The target was a cupin domain-containing protein from Actinocorallia.

Target sequence: MSFVVHVADAVLEASGDGTAAAVLHEAGGVERGIWEIEPGTATDIEADEIFVVIEGRATIVIEDGPTLEVGPGDVCVFDKGARTTWHVHERLRKVYQITGSGG

Starting nanobody, numbered sequentially along its chain: QVQLVESGGALVQPGGSLRLSCAASGFTSRINAVRWYRQAPGKEREWVAGMVVSLGTTSYEDSVKGRFTISRDDARNTVYLQMNSLKPEDTAVYYCNVRVKNFYWGQGTQVTVSS

The two are predicted to dock like this:
């Protein structure tokens, strides 16, 4: 199916932890969607992921790795298993692709 | 506790049909995408079918397209894989998979297609 979504206008499903998401596409074990997080601090163990920031700003600290500063127009890549702390300065909305095929 | 349970695997003759079920329980966040994978002996696990639950859109690996159908029963929080026109090369352990924050896998259900 082919369609278009304006990222800023997309309606996302809230998770109750200050994040929200909408999955737009799933094929071949590759998931694509829009994700959003409110200002604050959150930790995660990342999947094999690429994303582009559409709105917002954050500092992402990778345990035993670099500290990343991301904002609108930036592309970020995570290797699977990266342990991150997100310091979200402005509500951040991103378009992502996550690969998790094979486990 | 989070759990995915596959069922419905069986021995079936070529040309036969089976319906697999994946029952999801213990999830506190919405499951918005579901996938089926399979693994034949000595081979790597391969993606078979996927569904974006909120959109109702589906996708299939080329070798099963037109023969397999993924579907969902909203009331039962259960996902199905209808497998028609089964071939010996469909023999595998079938797994369901979801992602909420992490990927979750079921334990698998064995499908054997032989004459």
């Amino acid at each position: 199916m082919s369609f278009v979504v304006h990222v800023a206008d997309a309606v996302l499903e809230a998770s109750g932890d200050g994040t929200a998401a909408a999955v737009l596409h799933e094929a071949g074990g590759v998931e694509r969607g829009i994700w959003e997080i409110e200002p604050g601090t959150a930790t995660d163990i990342e999947a094999d992921e690429i994303f582009v920031v559409i709105e917002g700003r954050a500092t992402i600290v990778i345990e035993d790795g670099p500290t990343l500063e991301v904002g609108p127009g930036d592309v970020c890549v995570f290797d699977k298993g990266a342990r991150t702390t997100w310091h979200v300065h402005e509500r951040l909305r991103k378009v992502y692709q996550i690969t998790g095929s094979g486990g | 506790q989070v759990q995915l349970v596959e069922s419905g695997g069986a021995l079936v003759q070529p040309g036969g049909s089976l319906r697999l079920s994946c029952a999801a329980s213990g999830f506190t966040s919405r499951i918005n995408a579901v996938r089926w994978y399979r693994q034949a002996p000595g081979k790597e696990r391969e993606w078979v079918a996927g569904m974006v639950v909120s959109l109702g859109t589906t996708s299939y690996e080329d070798s099963v397209k037109g023969r397999f159908t993924i579907s969902r029963d909203d009331a039962r929080n259960t996902v199905y894989l209808q497998m028609n026109s089964l071939k010996p090369e469909d023999t595998a352990v079938y797994y369901c998979n979801v992602r909420v924050k992490n990927f979750y896998w079921g334990q698998g259900t064995q499908v054997t297609v032989s004459s």

All structures and binding outcomes described here were predicted by computation rather than measured.

The first mutant, L55I in CDR2, had reduced predicted binding compared with the starting nanobody, which remained the template for further mutations. L55 had rested against the hydrophobic target residues F3 and L24, whereas isoleucine only grazed the target's M1 and L24. The two side chains are the same size, so the loss probably came from shape: isoleucine branches closer to the backbone and no longer reached F3.

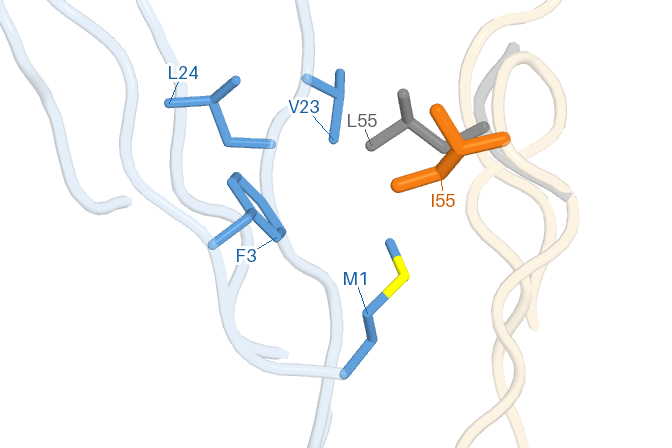
L55I is shown with the old side chain in gray, the new one in orange, and target residues M1, F3, V23 and L24 in blue. Dashes in these pictures mark polar contacts in a single prediction; some don't hold up in repeat predictions, and the text doesn't count them.

V52I, also in CDR2, greatly reduced predicted binding. In the template, valine sat against V23, H25 and E26 on a strand of the target. The mutant could not be placed reliably, leaving its contacts unknown, but such a large cost for one added carbon suggested a close fit with little spare room.

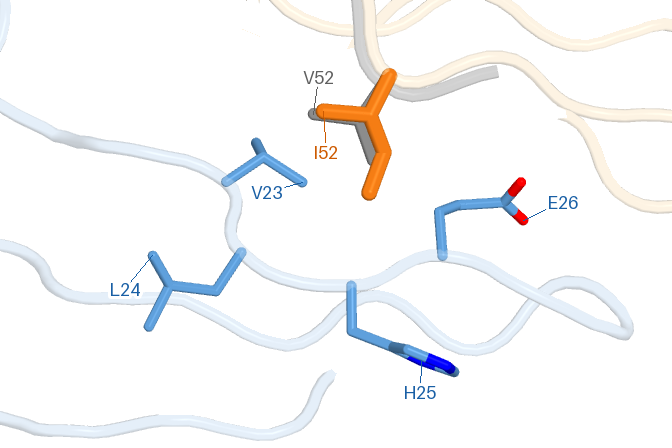
V52I is shown beside target residues V23, L24, H25 and E26.

With R99H in CDR3, predicted binding was reduced. The arginine had formed a salt bridge with target E31. Histidine still lay against that glutamate and made a hydrogen bond to it, but it is shorter and mostly uncharged at neutral pH. The hydrogen bond was apparently an incomplete substitute for the pairing of opposite charges.

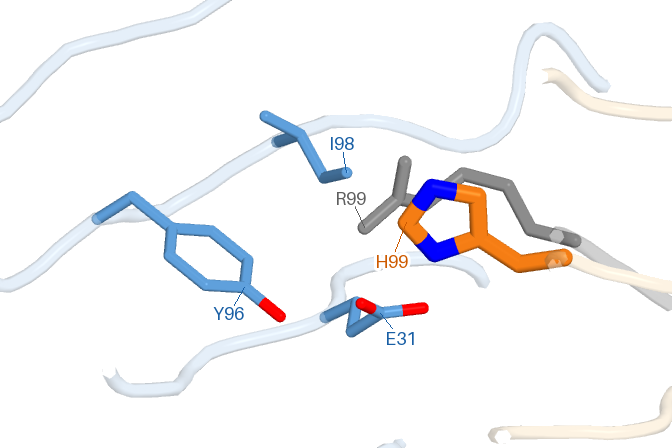
R99H is shown with target residues E31, Y96 and I98.

The triple mutant V52E/R99I/F103D showed a large reduction in predicted binding and gave no dependable model of the complex. It put a negative charge where valine had met target E26, removed the positive partner of target E31, and replaced the CDR3 ring that had lain on target I98 and G100 with another acid. Repulsion from this acidic surface was plausible, although the three effects could not be separated.

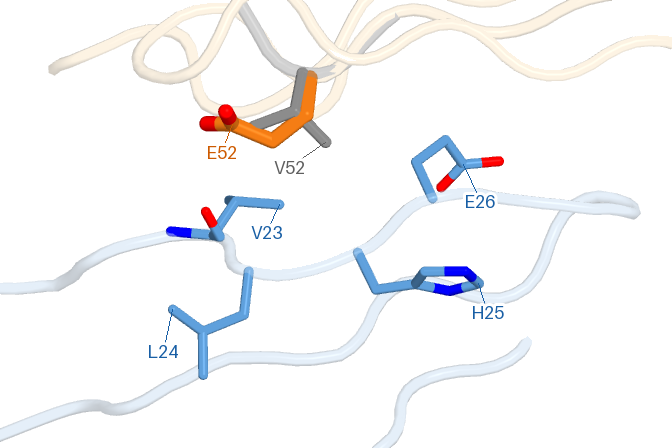
V52E is shown near target residues V23 to E26, with the mutant laid onto the template's pose.

Predicted binding was also sharply reduced for R30E/L55W/R99T. In the template, R30 of CDR1 and R99 had formed salt bridges with target E13 and E31, respectively. The mutations reversed one charge, removed the other, and brought a bulky tryptophan to the leucine's site beside target F3 and L24. The bound arrangement was uncertain, and any of these changes could have contributed.

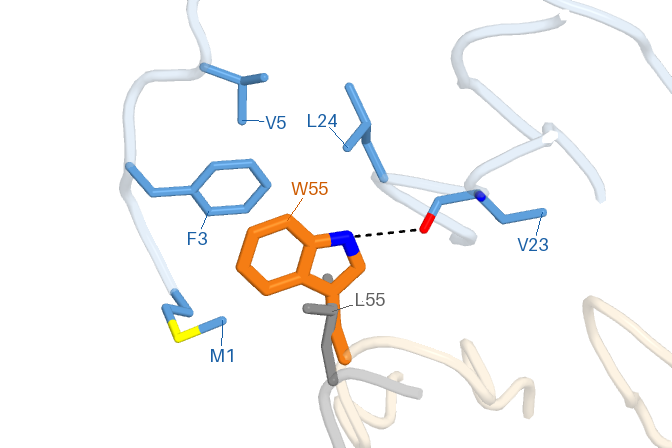
L55W is shown among target residues M1, F3, V5, V23 and L24.

Combining V52T/R99Y/F103I greatly reduced predicted binding. Threonine kept the shape of valine but introduced a hydroxyl beside the target strand, tyrosine could not supply a salt bridge to target E31, and isoleucine lacked the flat ring that had covered target I98 and G100. With no reliable structure for the mutant, these remained possible explanations only.

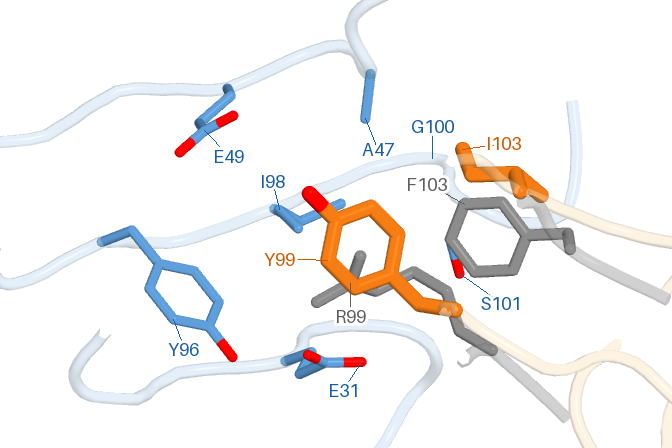
R99Y and F103I are shown with target residues including E31, Y96, I98 and G100.

S29L/R30N/S54Q improved predicted binding and became the new template. In CDR1, position 29 had no stable contact with the target before or after, and N30 gave up the arginine's salt bridge to target E13. In CDR2, Q54 now lay against E13, where serine had only brushed target V23. Elsewhere, binder F103 gained contact with target T99, while binder N32 loosened from V23. The longer reach of glutamine may have made up for the lost salt bridge, but no mutation was tested alone. The charge pair with E13 was, at least in this combination, dispensable.

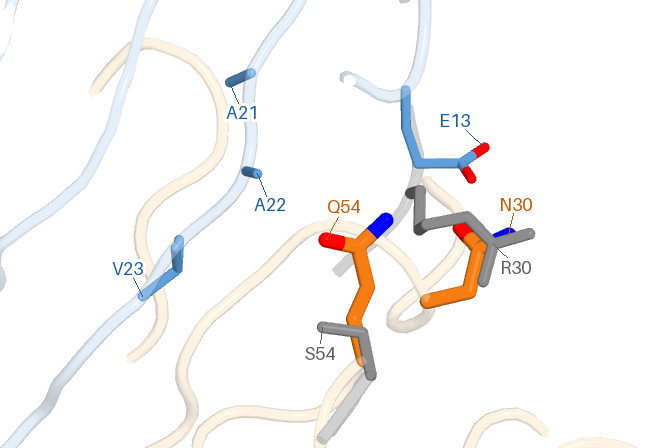
S54Q and R30N are shown with target residues E13, A21, A22 and V23.

On this template, R35K/G50A/T57L caused a large reduction in predicted binding. Binder R35 had made salt bridges to both E26 and E31 of the target, G50 had lain just within reach of E26, and T57 had touched target M1. Lysine retains the charge but lacks the broad guanidinium group that lets arginine engage two carboxylates, and the other mutations added bulk. The mutant had no well-defined placement to distinguish among these causes.

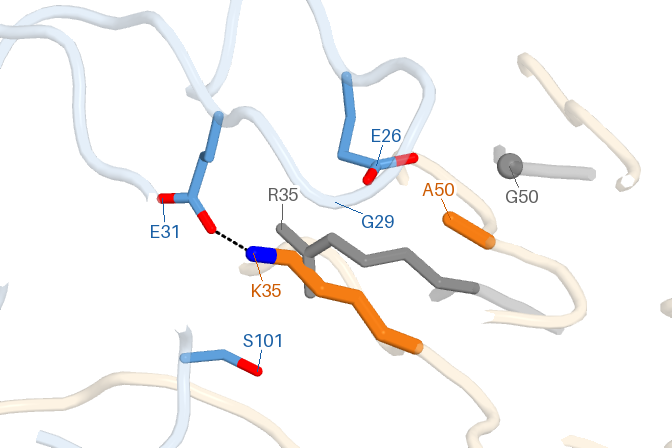
R35K and G50A are shown with target residues E26, G29, E31 and S101.

Predicted binding was reduced by S59G in CDR2. The serine had hydrogen-bonded to the backbone of target E26 and leaned on A27, and glycine kept neither contact. This small polar side chain seemed to help fasten the binder to the strand, although the added flexibility of glycine might also have mattered.

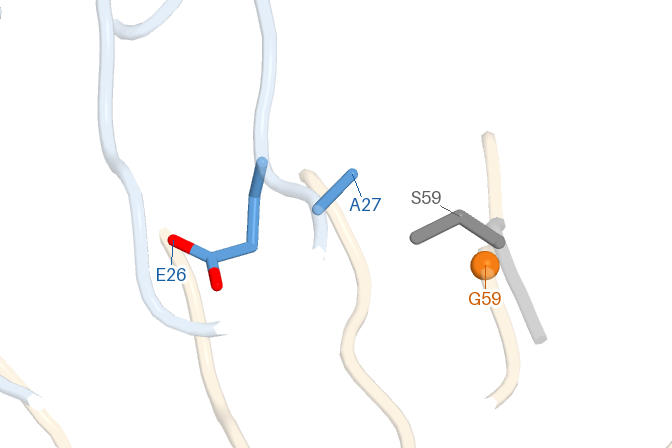
S59G is shown next to target residues E26 and A27.

The single mutation F103L left predicted binding greatly reduced. Phenylalanine had extended across target I98, T99 and G100, and the leucine mutant could not be positioned with confidence. Keeping a hydrophobic side chain was thus insufficient, perhaps because a flat ring lay along this stretch better than a branched chain could.

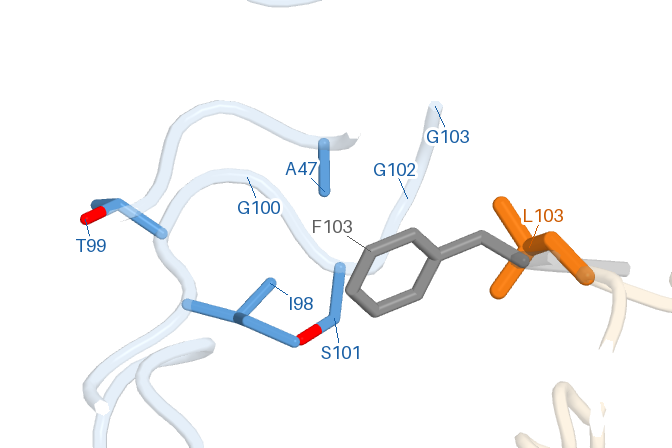
F103L is shown with target A47 and the target segment from I98 to G103.

R35G likewise reduced predicted binding by a wide margin, and no trustworthy complex emerged. Removing this CDR1 side chain took away the salt bridges to target E26 and E31 together with its packing against E26. As the only change in the mutant, it pointed to R35 as an anchor of the interface.

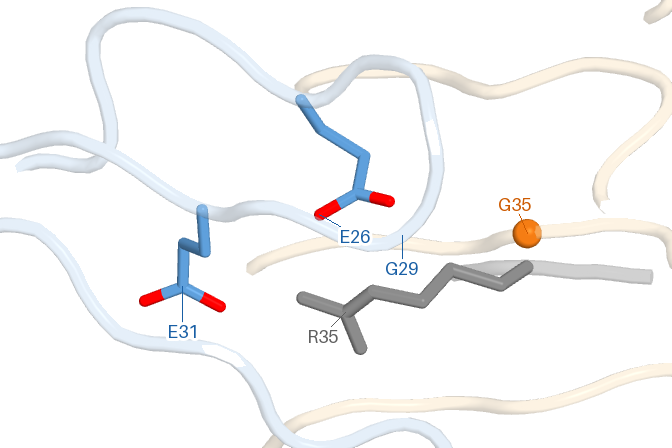
R35G is shown with target residues E26, G29 and E31.

For N32S in CDR1, predicted binding was reduced. Asparagine and serine each made only glancing contact with target V23. Farther away, binder K101 gained a salt bridge with target D17, and binder F103 lost its contact with target T99. These mixed changes did not clearly explain the result.

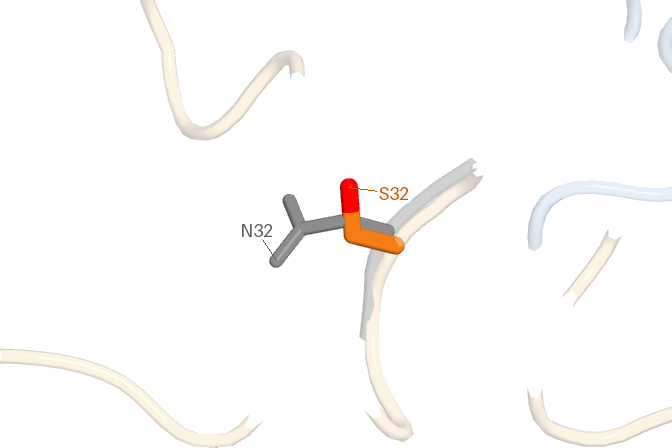
N32S is shown alone, with no target residue close enough to be drawn.

R99I strongly reduced predicted binding. In the current template, the arginine paired with target E31, hydrogen-bonded to Y96 and rested on I98. Isoleucine could offer neither polar interaction, and its mutant had no reliable bound arrangement. Together with the milder loss seen earlier for histidine, this suggested that the site needed a polar partner for E31, preferably a charged one.

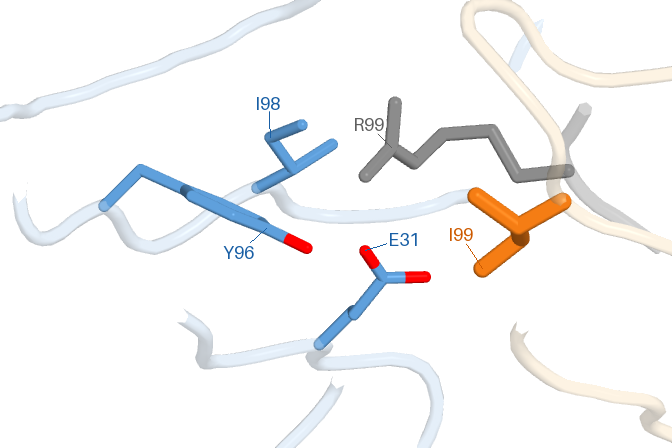
R99I is shown with target residues E31, Y96 and I98.

A large reduction in predicted binding followed R35H/L55F/F103T. H35 made hydrogen bonds to target E26 and E31 in place of salt bridges. F55 kept the contacts with target F3 and L24 and added M1, while T103 left the target's I98 to G100 stretch and only skimmed its G103. Binder S59 traded its backbone hydrogen bond for another to E26 and lost target A27, and binder K101 gained a salt bridge to target D17. The losses at positions 35 and 103 probably outweighed the gains, but the effect of F55 itself remained unknown.

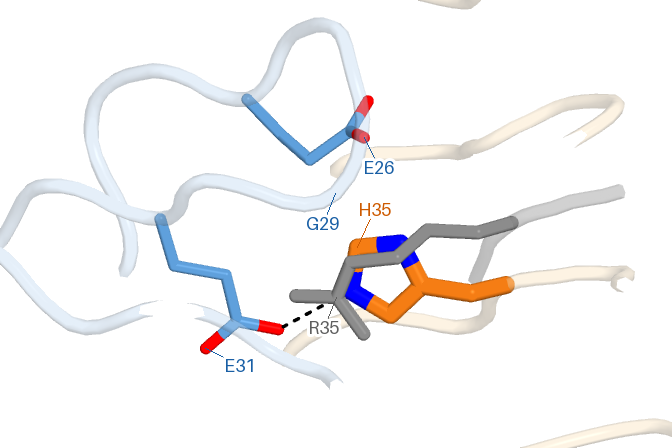
R35H is shown facing target residues E26, G29 and E31.

With R35N, predicted binding was again greatly reduced, and the mutant could not be placed convincingly. Asparagine can donate hydrogen bonds, but it is neutral and much shorter than arginine. It presumably lacked both the reach and the charge to hold target E26 and E31.

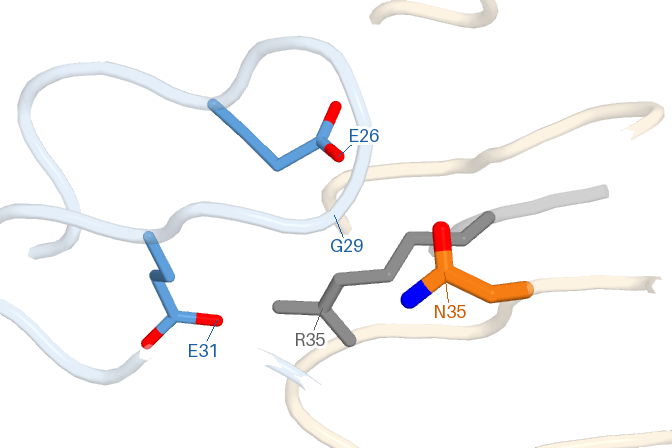
R35N is shown near target residues E26, G29 and E31.

F103D reduced predicted binding. Aspartate touched target S101 instead of I98, T99 and G100, and binder R99 lost both its salt bridge to target E31 and its hydrogen bond to Y96. The new negative charge may have diverted that arginine from its partners. The contacts did not explain why aspartate was less damaging here than the more conservative leucine.

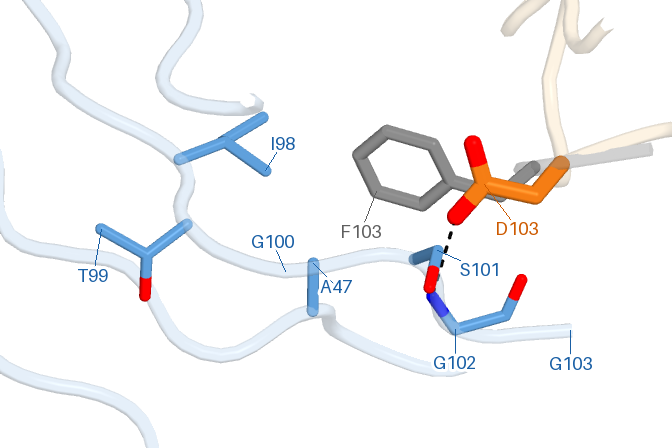
F103D is shown with target A47 and target residues I98 through G103.

The N32Y mutant had reduced predicted binding. Where asparagine had scarcely met target V23, tyrosine lay against A21 and V23 and hydrogen-bonded to S15 and the backbone of E13. Binder L29, W47 and R99 also gained contacts, with target S15, E26 and E31, respectively. However, packing was lost between binder A33 and target E26, binder R99 and target I98, and binder F103 and target T99. Accommodating the large ring may have shifted the binder at a cost that the new contacts did not repay.

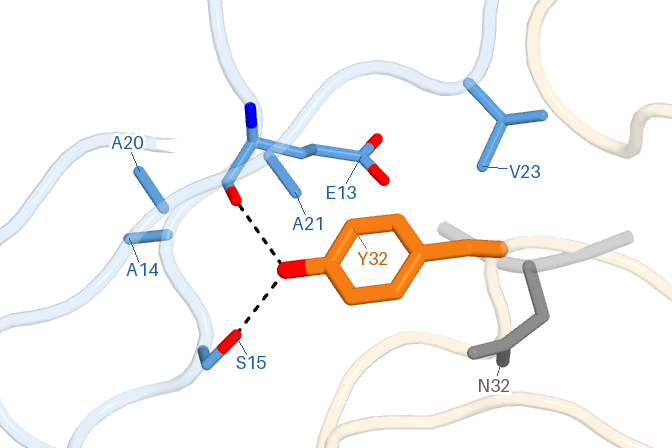
N32Y is shown with target residues including E13, S15, A21 and V23.

N32L improved predicted binding and was carried into the template. Leucine settled against target E13, A21 and V23. Its CDR1 neighbors engaged as well, with L29 meeting target S15 and N30 touching and hydrogen-bonding to E13. Binder A33 lost its contact with target E26, and R99 lost those with Y96 and I98. Since some of these losses also occurred with tyrosine, they could not alone account for that mutant's result. The comparison with serine, asparagine and tyrosine suggested that a medium-sized nonpolar side chain best matched the small hydrophobic patch at A21 and V23.

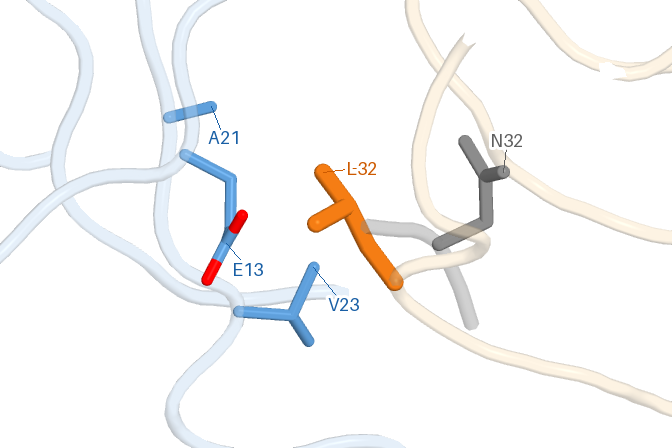
N32L is shown with target residues E13, A21 and V23.

Predicted binding was greatly reduced in L29F/N30Q/R35L. F29 preserved the contact with target S15, but Q30 lost the hydrogen bond to E13 and hardly reached it. L35 still lay against target E26, without either salt bridge. Binder R99 regained its hydrogen bond to target Y96, while binder F103 lost a contact with target E31. The earlier single mutants made the loss of R35 a likely cause, although the other two mutations may have contributed.

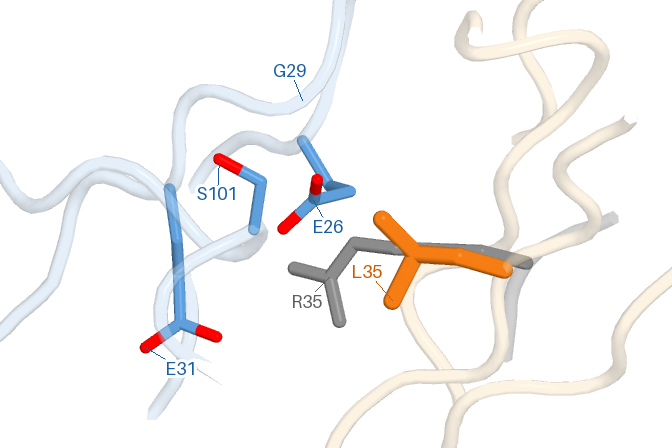
R35L is shown with target residues E26, G29, E31 and S101.

The best design overall was therefore S29L/R30N/N32L/S54Q. Its predicted binding was greatly improved over that of the starting nanobody, and its interface was modelled with confidence.

Final sequence: QVQLVESGGALVQPGGSLRLSCAASGFTLNILAVRWYRQAPGKEREWVAGMVVQLGTTSYEDSVKGRFTISRDDARNTVYLQMNSLKPEDTAVYYCNVRVKNFYWGQGTQVTVSS

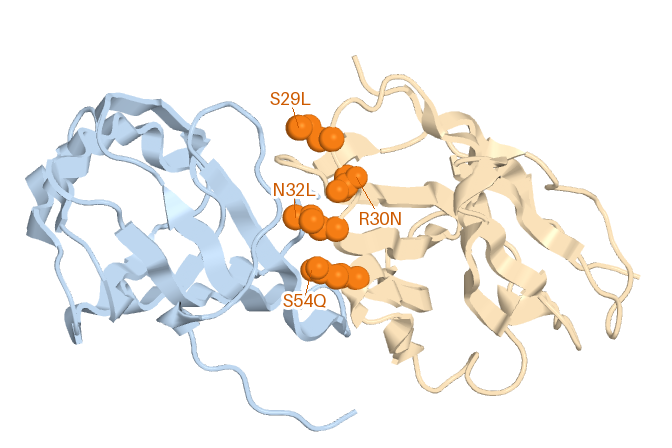
The whole final complex is shown with the target in pale blue, the binder in pale orange, and the side chains that differ from the start as orange spheres.

The predictions favored a binder that met the target's acidic center with arginines: R35 bridging E26 and E31, and R99 pairing with E31. Around these, they favored closely fitted nonpolar side chains, with valine at 52 against the target strand, leucine at 55 on target M1, F3 and L24, and leucine at 32 on target A21 and V23. Phenylalanine was preferred at 103, where it finally lay against target E31 and S101, and serine at 59 supplied a hydrogen bond to the target backbone. L29, N30 and Q54 were favored as a group. Binder W47, K101 and W105 also contacted the target in the final model, but were never varied.

The changes to avoid, according to the predictions, were removing the charge at binder positions 35 or 99, stripping the side chain from 59, and placing either a small polar residue or a bulky tyrosine at 32. Even conservative hydrophobic exchanges at 52, 55 and 103 reduced predicted binding, which suggested that this surface selected for side-chain shape as well as chemical character.